Scientist: The target is a bacterial HicB family protein, or possibly one domain of it: MMSKLPYHYTIIDISEGNEIGFKAVIPKFPKLHIMADSLSQLHDIVKKTIFTEIILYKKKRIPIPKPDLQKYSGRFVLRVRPEVHEKLAQLSEAKGTSLNHYLNRLIEDQIMS

The starting binder is a nanobody, numbered sequentially along its chain: QVQLQESGGGLVQPGGSLRLSCAASGLIFDDYLPSWYRQAPGKERELVATTGHEFIGPQYADSVKGRFTISRDNAKNTVSLQMNSLKPEDTAVYYCNLVDVTTLDGREYWGQGTQVTVSS

The two are predicted to dock like this:
Amino acid sequence: MMSKLPYHYTIIDISEGNEIGFKAVIPKFPKLHIMADSLSQLHDIVKKTIFTEIILYKKKRIPIPKPDLQKYSGRFVLRVRPEVHEKLAQLSEAKGTSLNHYLNRLIEDQIMS
Amino acid sequence: QVQLQESGGGLVQPGGSLRLSCAASGLIFDDYLPSWYRQAPGKERELVATTGHEFIGPQYADSVKGRFTISRDNAKNTVSLQMNSLKPEDTAVYYCNLVDVTTLDGREYWGQGTQVTVSS
Repeated sequence: MMSKLPYHYTIIDISEGNEIGFKAVIPKFPKLHIMADSLSQLHDIVKKTIFTEIILYKKKRIPIPKPDLQKYSGRFVLRVRPEVHEKLAQLSEAKGTSLNHYLNRLIEDQIMS
Repeated sequence: QVQLQESGGGLVQPGGSLRLSCAASGLIFDDYLPSWYRQAPGKERELVATTGHEFIGPQYADSVKGRFTISRDNAKNTVSLQMNSLKPEDTAVYYCNLVDVTTLDGREYWGQGTQVTVSS
């Protein structure tokens, strides 16, 4: 049982109107364009797809990309729609905090039980 | 108990067609990556086709592109290889291969093989 994913990825909100969507971009596997309707689904799909890609590389005798460092730096790229960026900026300003700090609070609230 | 059963092999004339099938039991088929391999006498086993995943799709050896088509049917737990325009060079034992894509270990299963012979 593996408790961690060996490659980093970036999450992009691709929601349009009432349709919620997220995209993952994985720097070590740049050809993959993984999408899901929720963040939890996205994580599950990313994991399965990366394992499949590793297997495909082995079958084709292509060198497998070096896994990212075991320690996570806490730094990654998140891309959001311009209107989401604007709303986050307005909310963080209203709270008297940086955009980064505000977003960290939101993420922690969502993923920490 | 995991079991793979290939079928559809046989003797065929050059230019003919065969459809290979591999039925799987004792596993969650959707968790596996299906592939077909072949091995001619005195040669190494080589990848012929793999289904890939929904983001990249099927992939083929250069020698069979445009002639062979791999497909999977998750409802029937089967993977098939449609082989058209067969050549004597396609003569080999064909093996079904499944690899678990839910873990890094990549546990795999192989069928017993089915003979395909292309001769005039």

Where does it sit?

Colleague: Mostly along the target's helical stretch from I45 to K60, which mixes hydrophobic residues with lysines, and beside target residues L32 to M35. All structures here are modeled, so every binding effect is a prediction rather than a measurement. Each mutant is compared with the template, the best design so far.

Scientist: Is I56V/D100N harmful or helpful?

Colleague: Very harmful, the prediction says. Binder I56 in CDR2 rests against target L32, and D100 in CDR3 grazes target I55. Valine shortens the first and asparagine neutralizes the second, but the mutant has no reliable placement, so the cause is unclear.

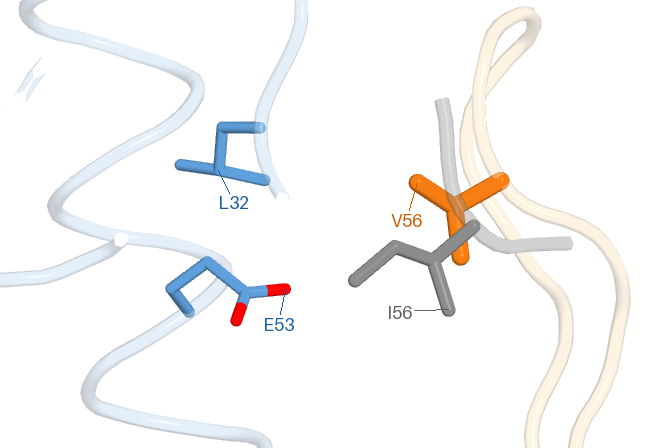
I56V near target L32 and E53, overlaid on the template's pose, with the old side chain gray, the new one orange and target residues blue. Throughout, dashed lines are the polar contacts of just the one model drawn; the text follows the consensus of the predictions, so the two can differ.

Scientist: Is the nanobody a worse binder after L33D/V101R?

Colleague: Yes, far worse in the model. Binder L33 in CDR1 lies against target T52, I55, L56 and K59, and V101 in CDR3 against target K48, T52 and I55. No dependable pose remains, plausibly because both substitutions put charge on a largely nonpolar patch.

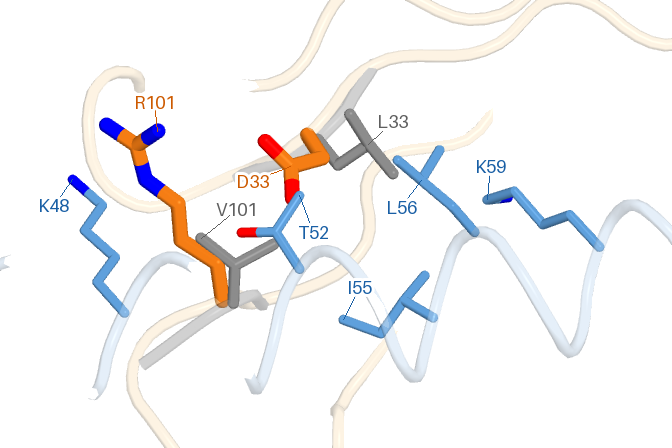
L33D/V101R overlaid on the template's pose, with target K48, T52, I55, L56 and K59.

Scientist: Which way does binding move with L33I/V101M?

Colleague: Sharply downward, as predicted, with no trustworthy pose. Both positions stay hydrophobic, but isoleucine branches closer to the backbone and methionine is longer. Shape may therefore matter against target T52 and I55, for one position or both.

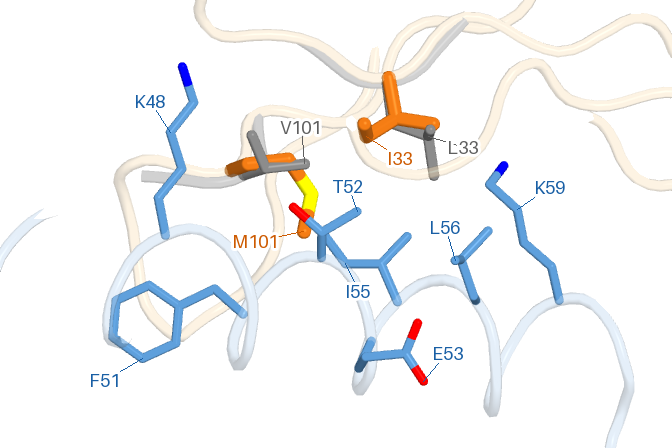
L33I/V101M overlaid on the template's pose, near target K48, T52, I55 and L56.

Scientist: How would you rate D30S/G106E?

Colleague: Most likely very harmful. Binder D30 in CDR1 hydrogen-bonds to target K48 through the backbone, which serine could also do, and G106 in CDR3 has no lasting contact. The contacts don't explain why the mutant cannot be placed reliably.

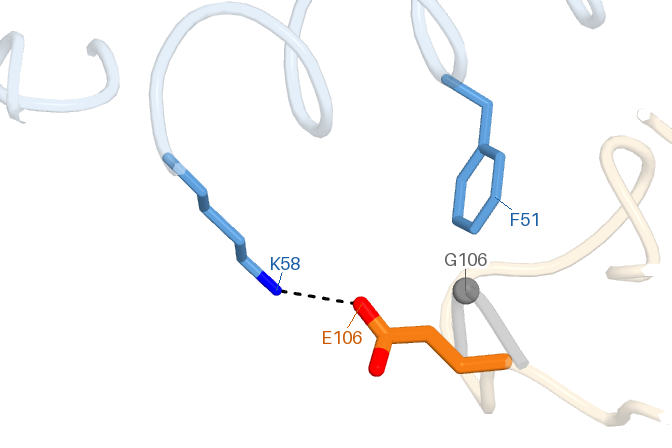
G106E with target F51 and K58.

Scientist: How would binding shift with D31Y/I56N?

Colleague: It would likely weaken. Tyrosine cannot keep the salt bridge from binder D31 in CDR1 to target K48, and asparagine puts a polar group where I56 meets target L32. Either might account for the uncertain pose.

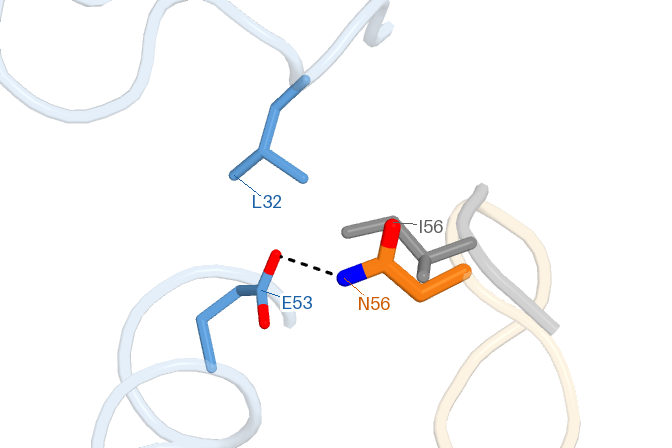
I56N with target L32 and E53.

Scientist: Does D31N/V101I hurt or help?

Colleague: It is predicted to hurt badly, and no clear pose emerges. Asparagine removes the charge that pairs with target K48, while isoleucine adds bulk against target K48, T52 and I55. The two effects cannot be separated.

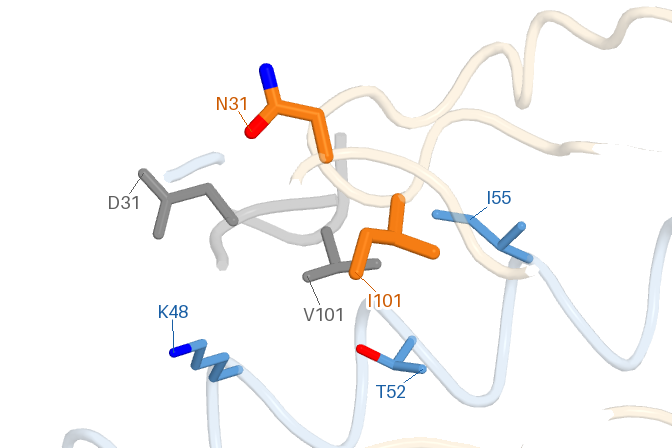
D31N/V101I with target K48, T52 and I55.

Scientist: Does L33S/L104Y bind worse than the template?

Colleague: Yes, much worse by prediction. Serine gives up most of the surface binder L33 offers the helix, and tyrosine enlarges L104 in CDR3, which touches target M2 and F51. Without a settled pose, poorer nonpolar fit is only an inference.

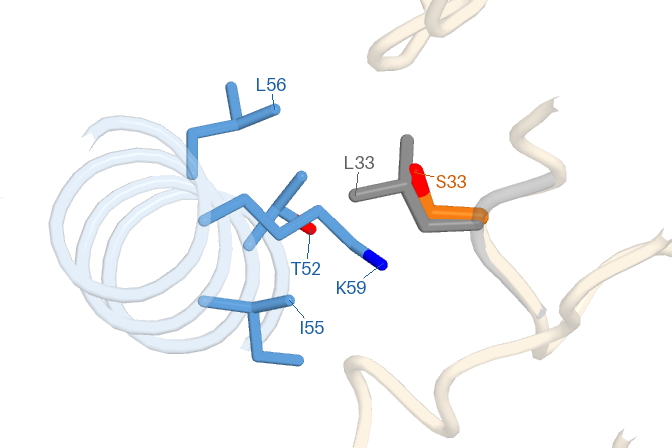
L33S overlaid on the template's pose, with target T52, I55, L56 and K59.

Scientist: What direction does binding take with G52A/F55I?

Colleague: Steeply downward in the model, with no convincing placement. In CDR2, binder G52 just brushes target L56, while F55 nestles against target H33, I34, I45 and T49. Alanine may crowd the loop, or isoleucine may cover less than the ring does.

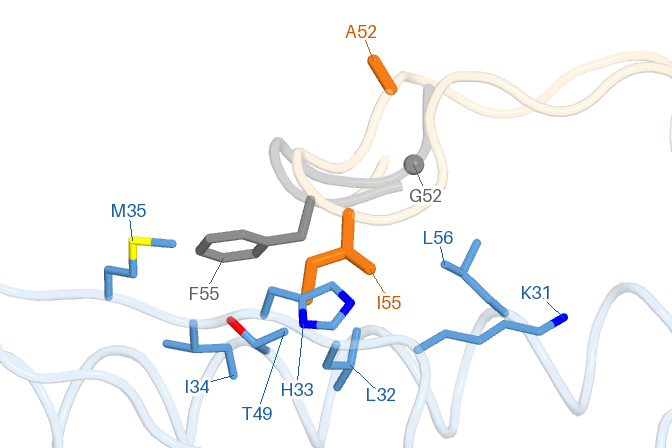
G52A/F55I overlaid on the template's pose, near target H33, I34, T49 and L56.

Scientist: What is your rating of N97I/T102V?

Colleague: Strongly harmful, most likely, and the pose is unresolved. Both substitutions make CDR3 less polar. Binder T102 only skims target F51, but N97 hydrogen-bonds to target K59, which an isoleucine side chain cannot do.

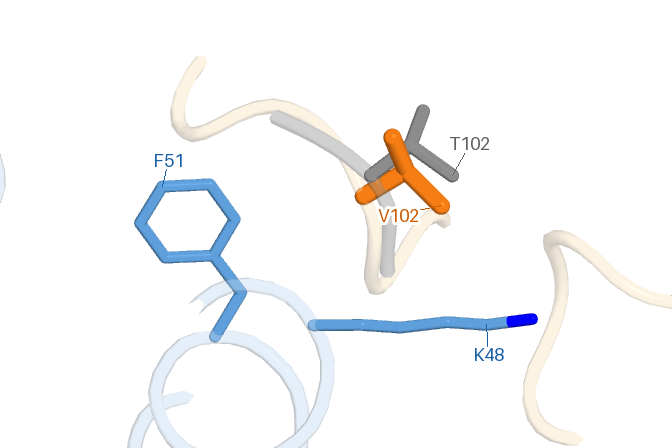
T102V overlaid on the template's pose, with target K48 and F51.

Scientist: What would G52Y/I56N do to binding?

Colleague: It would probably weaken greatly. A large ring replaces the binder glycine beside target L56, and the residue facing target L32 again turns polar. Crowding or lost hydrophobic contact could be responsible, but there is no credible pose to check.

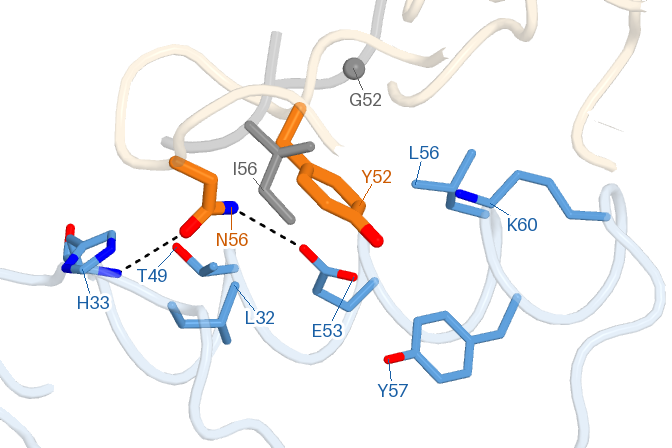
G52Y/I56N near target L32, T49, E53 and L56.

Scientist: Is L33Q/G52S helpful or harmful?

Colleague: Very harmful, going by the model, which cannot settle on a pose. Glutamine brings an amide to binder L33's patch around target I55 and L56, and serine adds a side chain at G52. Perhaps that patch needs leucine, or the loop needs glycine's flexibility.

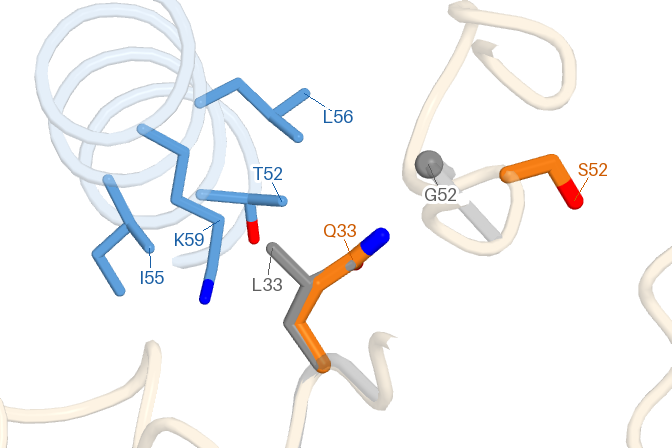
L33Q/G52S overlaid on the template's pose, with target T52, I55, L56 and K59.

Scientist: Is F55N/L104D a worse binder than the template?

Colleague: Yes, it is expected to be far worse, and its placement is uncertain. Two hydrophobic side chains turn polar, one facing target I34 and I45, the other target M2 and F51. That probably costs nonpolar contact at both ends of the site.

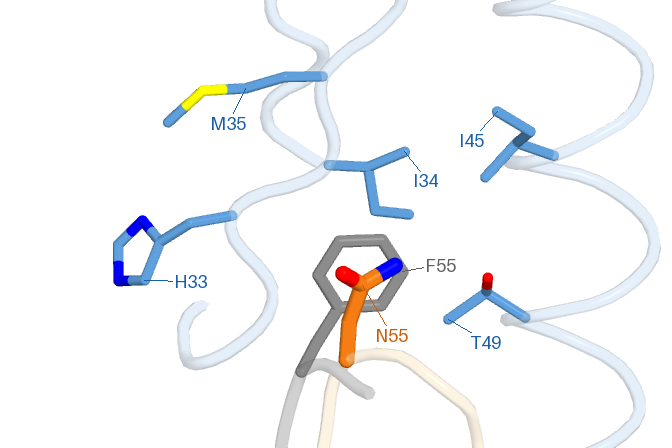
F55N overlaid on the template's pose, with target H33, I34, M35, I45 and T49.

Scientist: Does binding go up or down with H53N/Q59D?

Colleague: Up: predicted binding improves. In CDR2, binder H53 touches target T49, T52 and E53, hydrogen-bonding to the last, whereas the smaller N53 hydrogen-bonds to T49. Binder D59 turns glutamine's hydrogen bond to target K60 into a salt bridge. Binder I56 also gains contact with target T49 and T52, while L33 loses target K59. The charge pair and the rearranged loop may both contribute, and this mutant becomes the template.

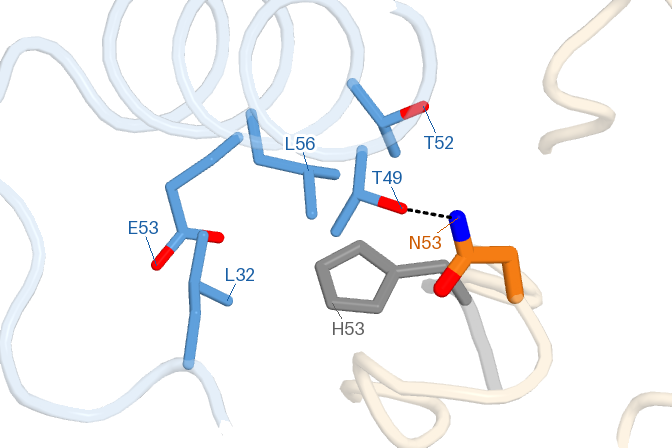
H53N with target L32, T49, T52, E53 and L56.

Scientist: How does D31E/F55Q rate?

Colleague: Harmful, most likely. Binder E31 keeps the negative charge yet loses the salt bridge to target K48, suggesting that length matters too. Binder F55 touches target I34 and I45 in this template, while Q55 touches I45 and T49, leaving hydrophobic I34 behind.

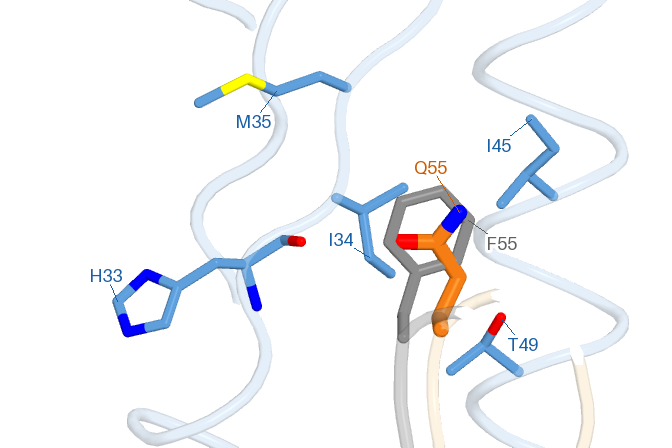
F55Q with target H33, I34, M35, I45 and T49.

Scientist: How would binding respond to V99S/D105E?

Colleague: It would probably strengthen. In CDR3, binder S99 keeps valine's contact with target I55 and adds a hydrogen bond to target K59. Binder D105 has no lasting contact, and E105 only grazes target S3 and K58. Nearby, binder T102 now touches target M2 and forms a backbone-to-backbone hydrogen bond with target S3, and L104 gains a backbone hydrogen bond to target K58. The loop seems better seated, though neither substitution can be credited alone. Both carry forward into the template.

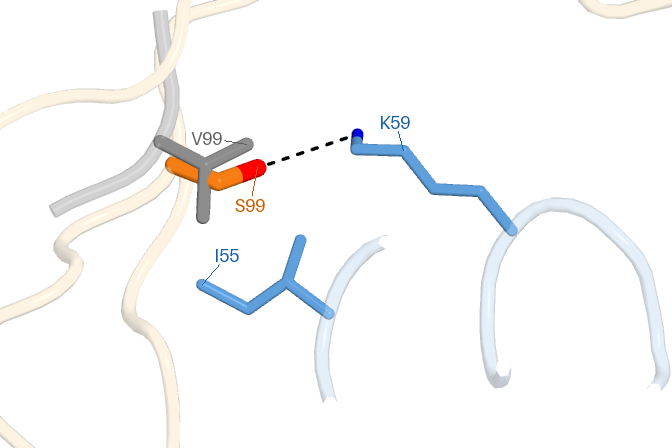
V99S with target I55 and K59.

Scientist: Is S99H/L104Y harmful or helpful?

Colleague: Harmful, according to the model. Binder H99 still touches target I55 but lacks serine's hydrogen bond to target K59. Y104 keeps leucine's contacts with target F51 and I54 and adds P6, but loses the backbone hydrogen bond to K58. Binder T102 also lets go of target M2 and S3, so the larger rings may displace the loop.

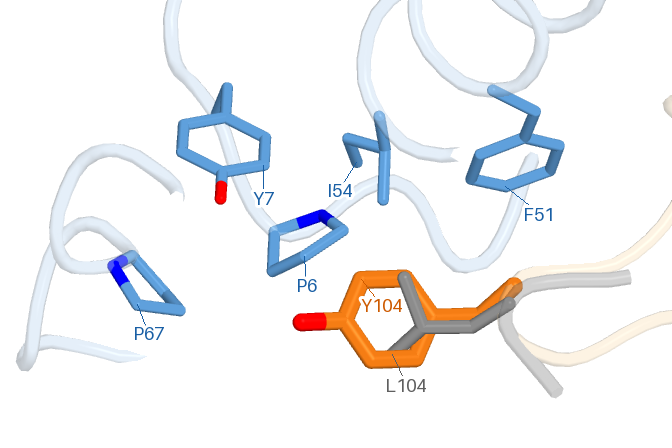
L104Y with target P6, Y7, F51, I54 and P67.

Scientist: Does S35N/D100Y make for a worse binder?

Colleague: Yes, a far worse one by prediction, with no reliable pose. Binder S35 in CDR1 has only slight contact with target K59 in this template, as does D100 with target I55. Both replacements are larger, but such light contacts don't explain the result.

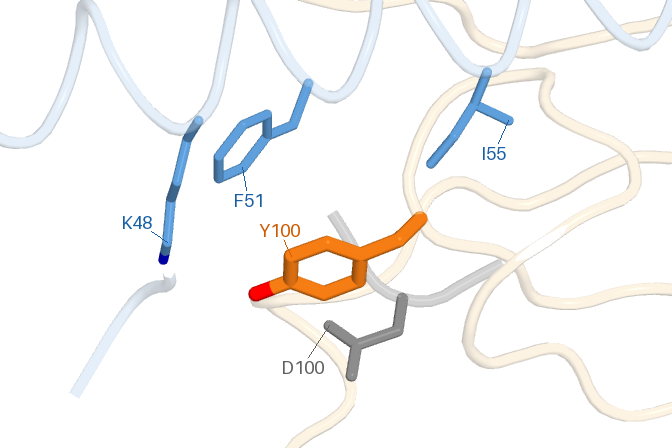
D100Y overlaid on the template's pose, with target K48, F51 and I55.

Scientist: In which direction does T50D/G57P move binding?

Colleague: Upward, in the prediction. In CDR2, binder D50 keeps threonine's contact with target L56 and adds a salt bridge to target K60. Position 57 has no lasting contact either way, though proline might stiffen the loop. Binder L47 moves from target K59 to K60, L33 loses target I55, and I56 loses target L56. The added charge pair plausibly helps, but it is not isolated from the proline. This becomes the template.

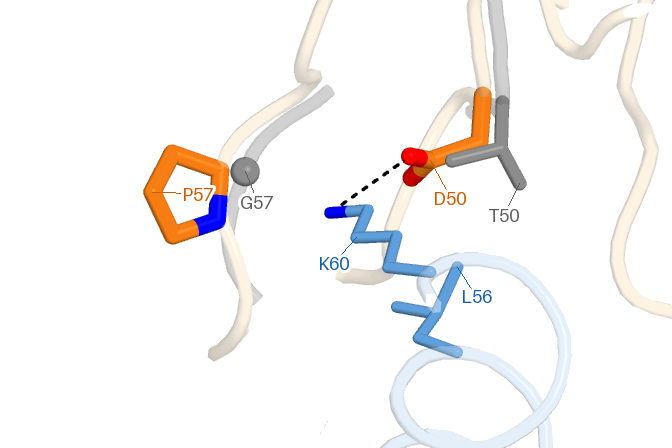
T50D/G57P with target L56 and K60.

Scientist: Which design is best overall?

Colleague: The one carrying T50D/H53N/G57P/Q59D/V99S/D105E. It is predicted to bind far better than the start, with a confidently modeled interface: QVQLQESGGGLVQPGGSLRLSCAASGLIFDDYLPSWYRQAPGKERELVADTGNEFIPPDYADSVKGRFTISRDNAKNTVSLQMNSLKPEDTAVYYCNLSDVTTLEGREYWGQGTQVTVSS

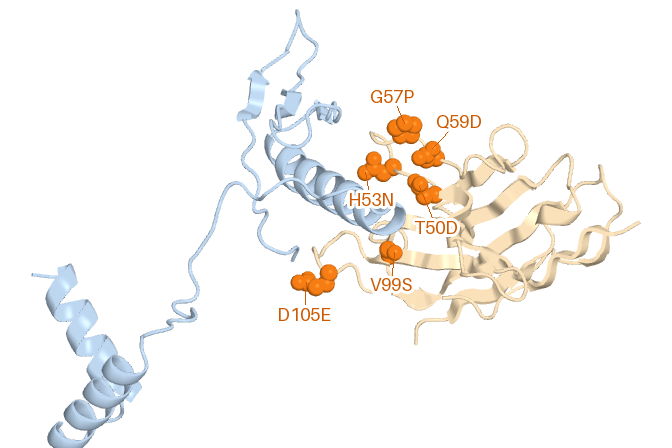
The whole final complex, with the target pale blue, the binder pale orange and side chains that differ from the start as orange spheres.

Scientist: So what does this target want from a binder?

Colleague: The predictions favor acidic and small polar partners for its lysines. Binder D31 pairs with target K48, and D50 and D59 with target K60. Target K59 takes hydrogen bonds from binder Y37, N97 and S99 and a salt bridge from E108. Binder N53 adds a hydrogen bond to target T49.

They also favor well-fitted hydrophobic side chains: binder L33 on target T52 and L56, F55 on target I34 and I45, I56 on target L32 and the nearby helix, V101 on target T52 and I55, and L104 on target F51.

They disfavor making those positions polar, replacing binder D31 or G52, or adding bulk at binder positions 99 to 101 and 104. Even conservative swaps appear in mutants predicted to bind much worse. Since every mutant changes two residues, these preferences are inferences from pairs.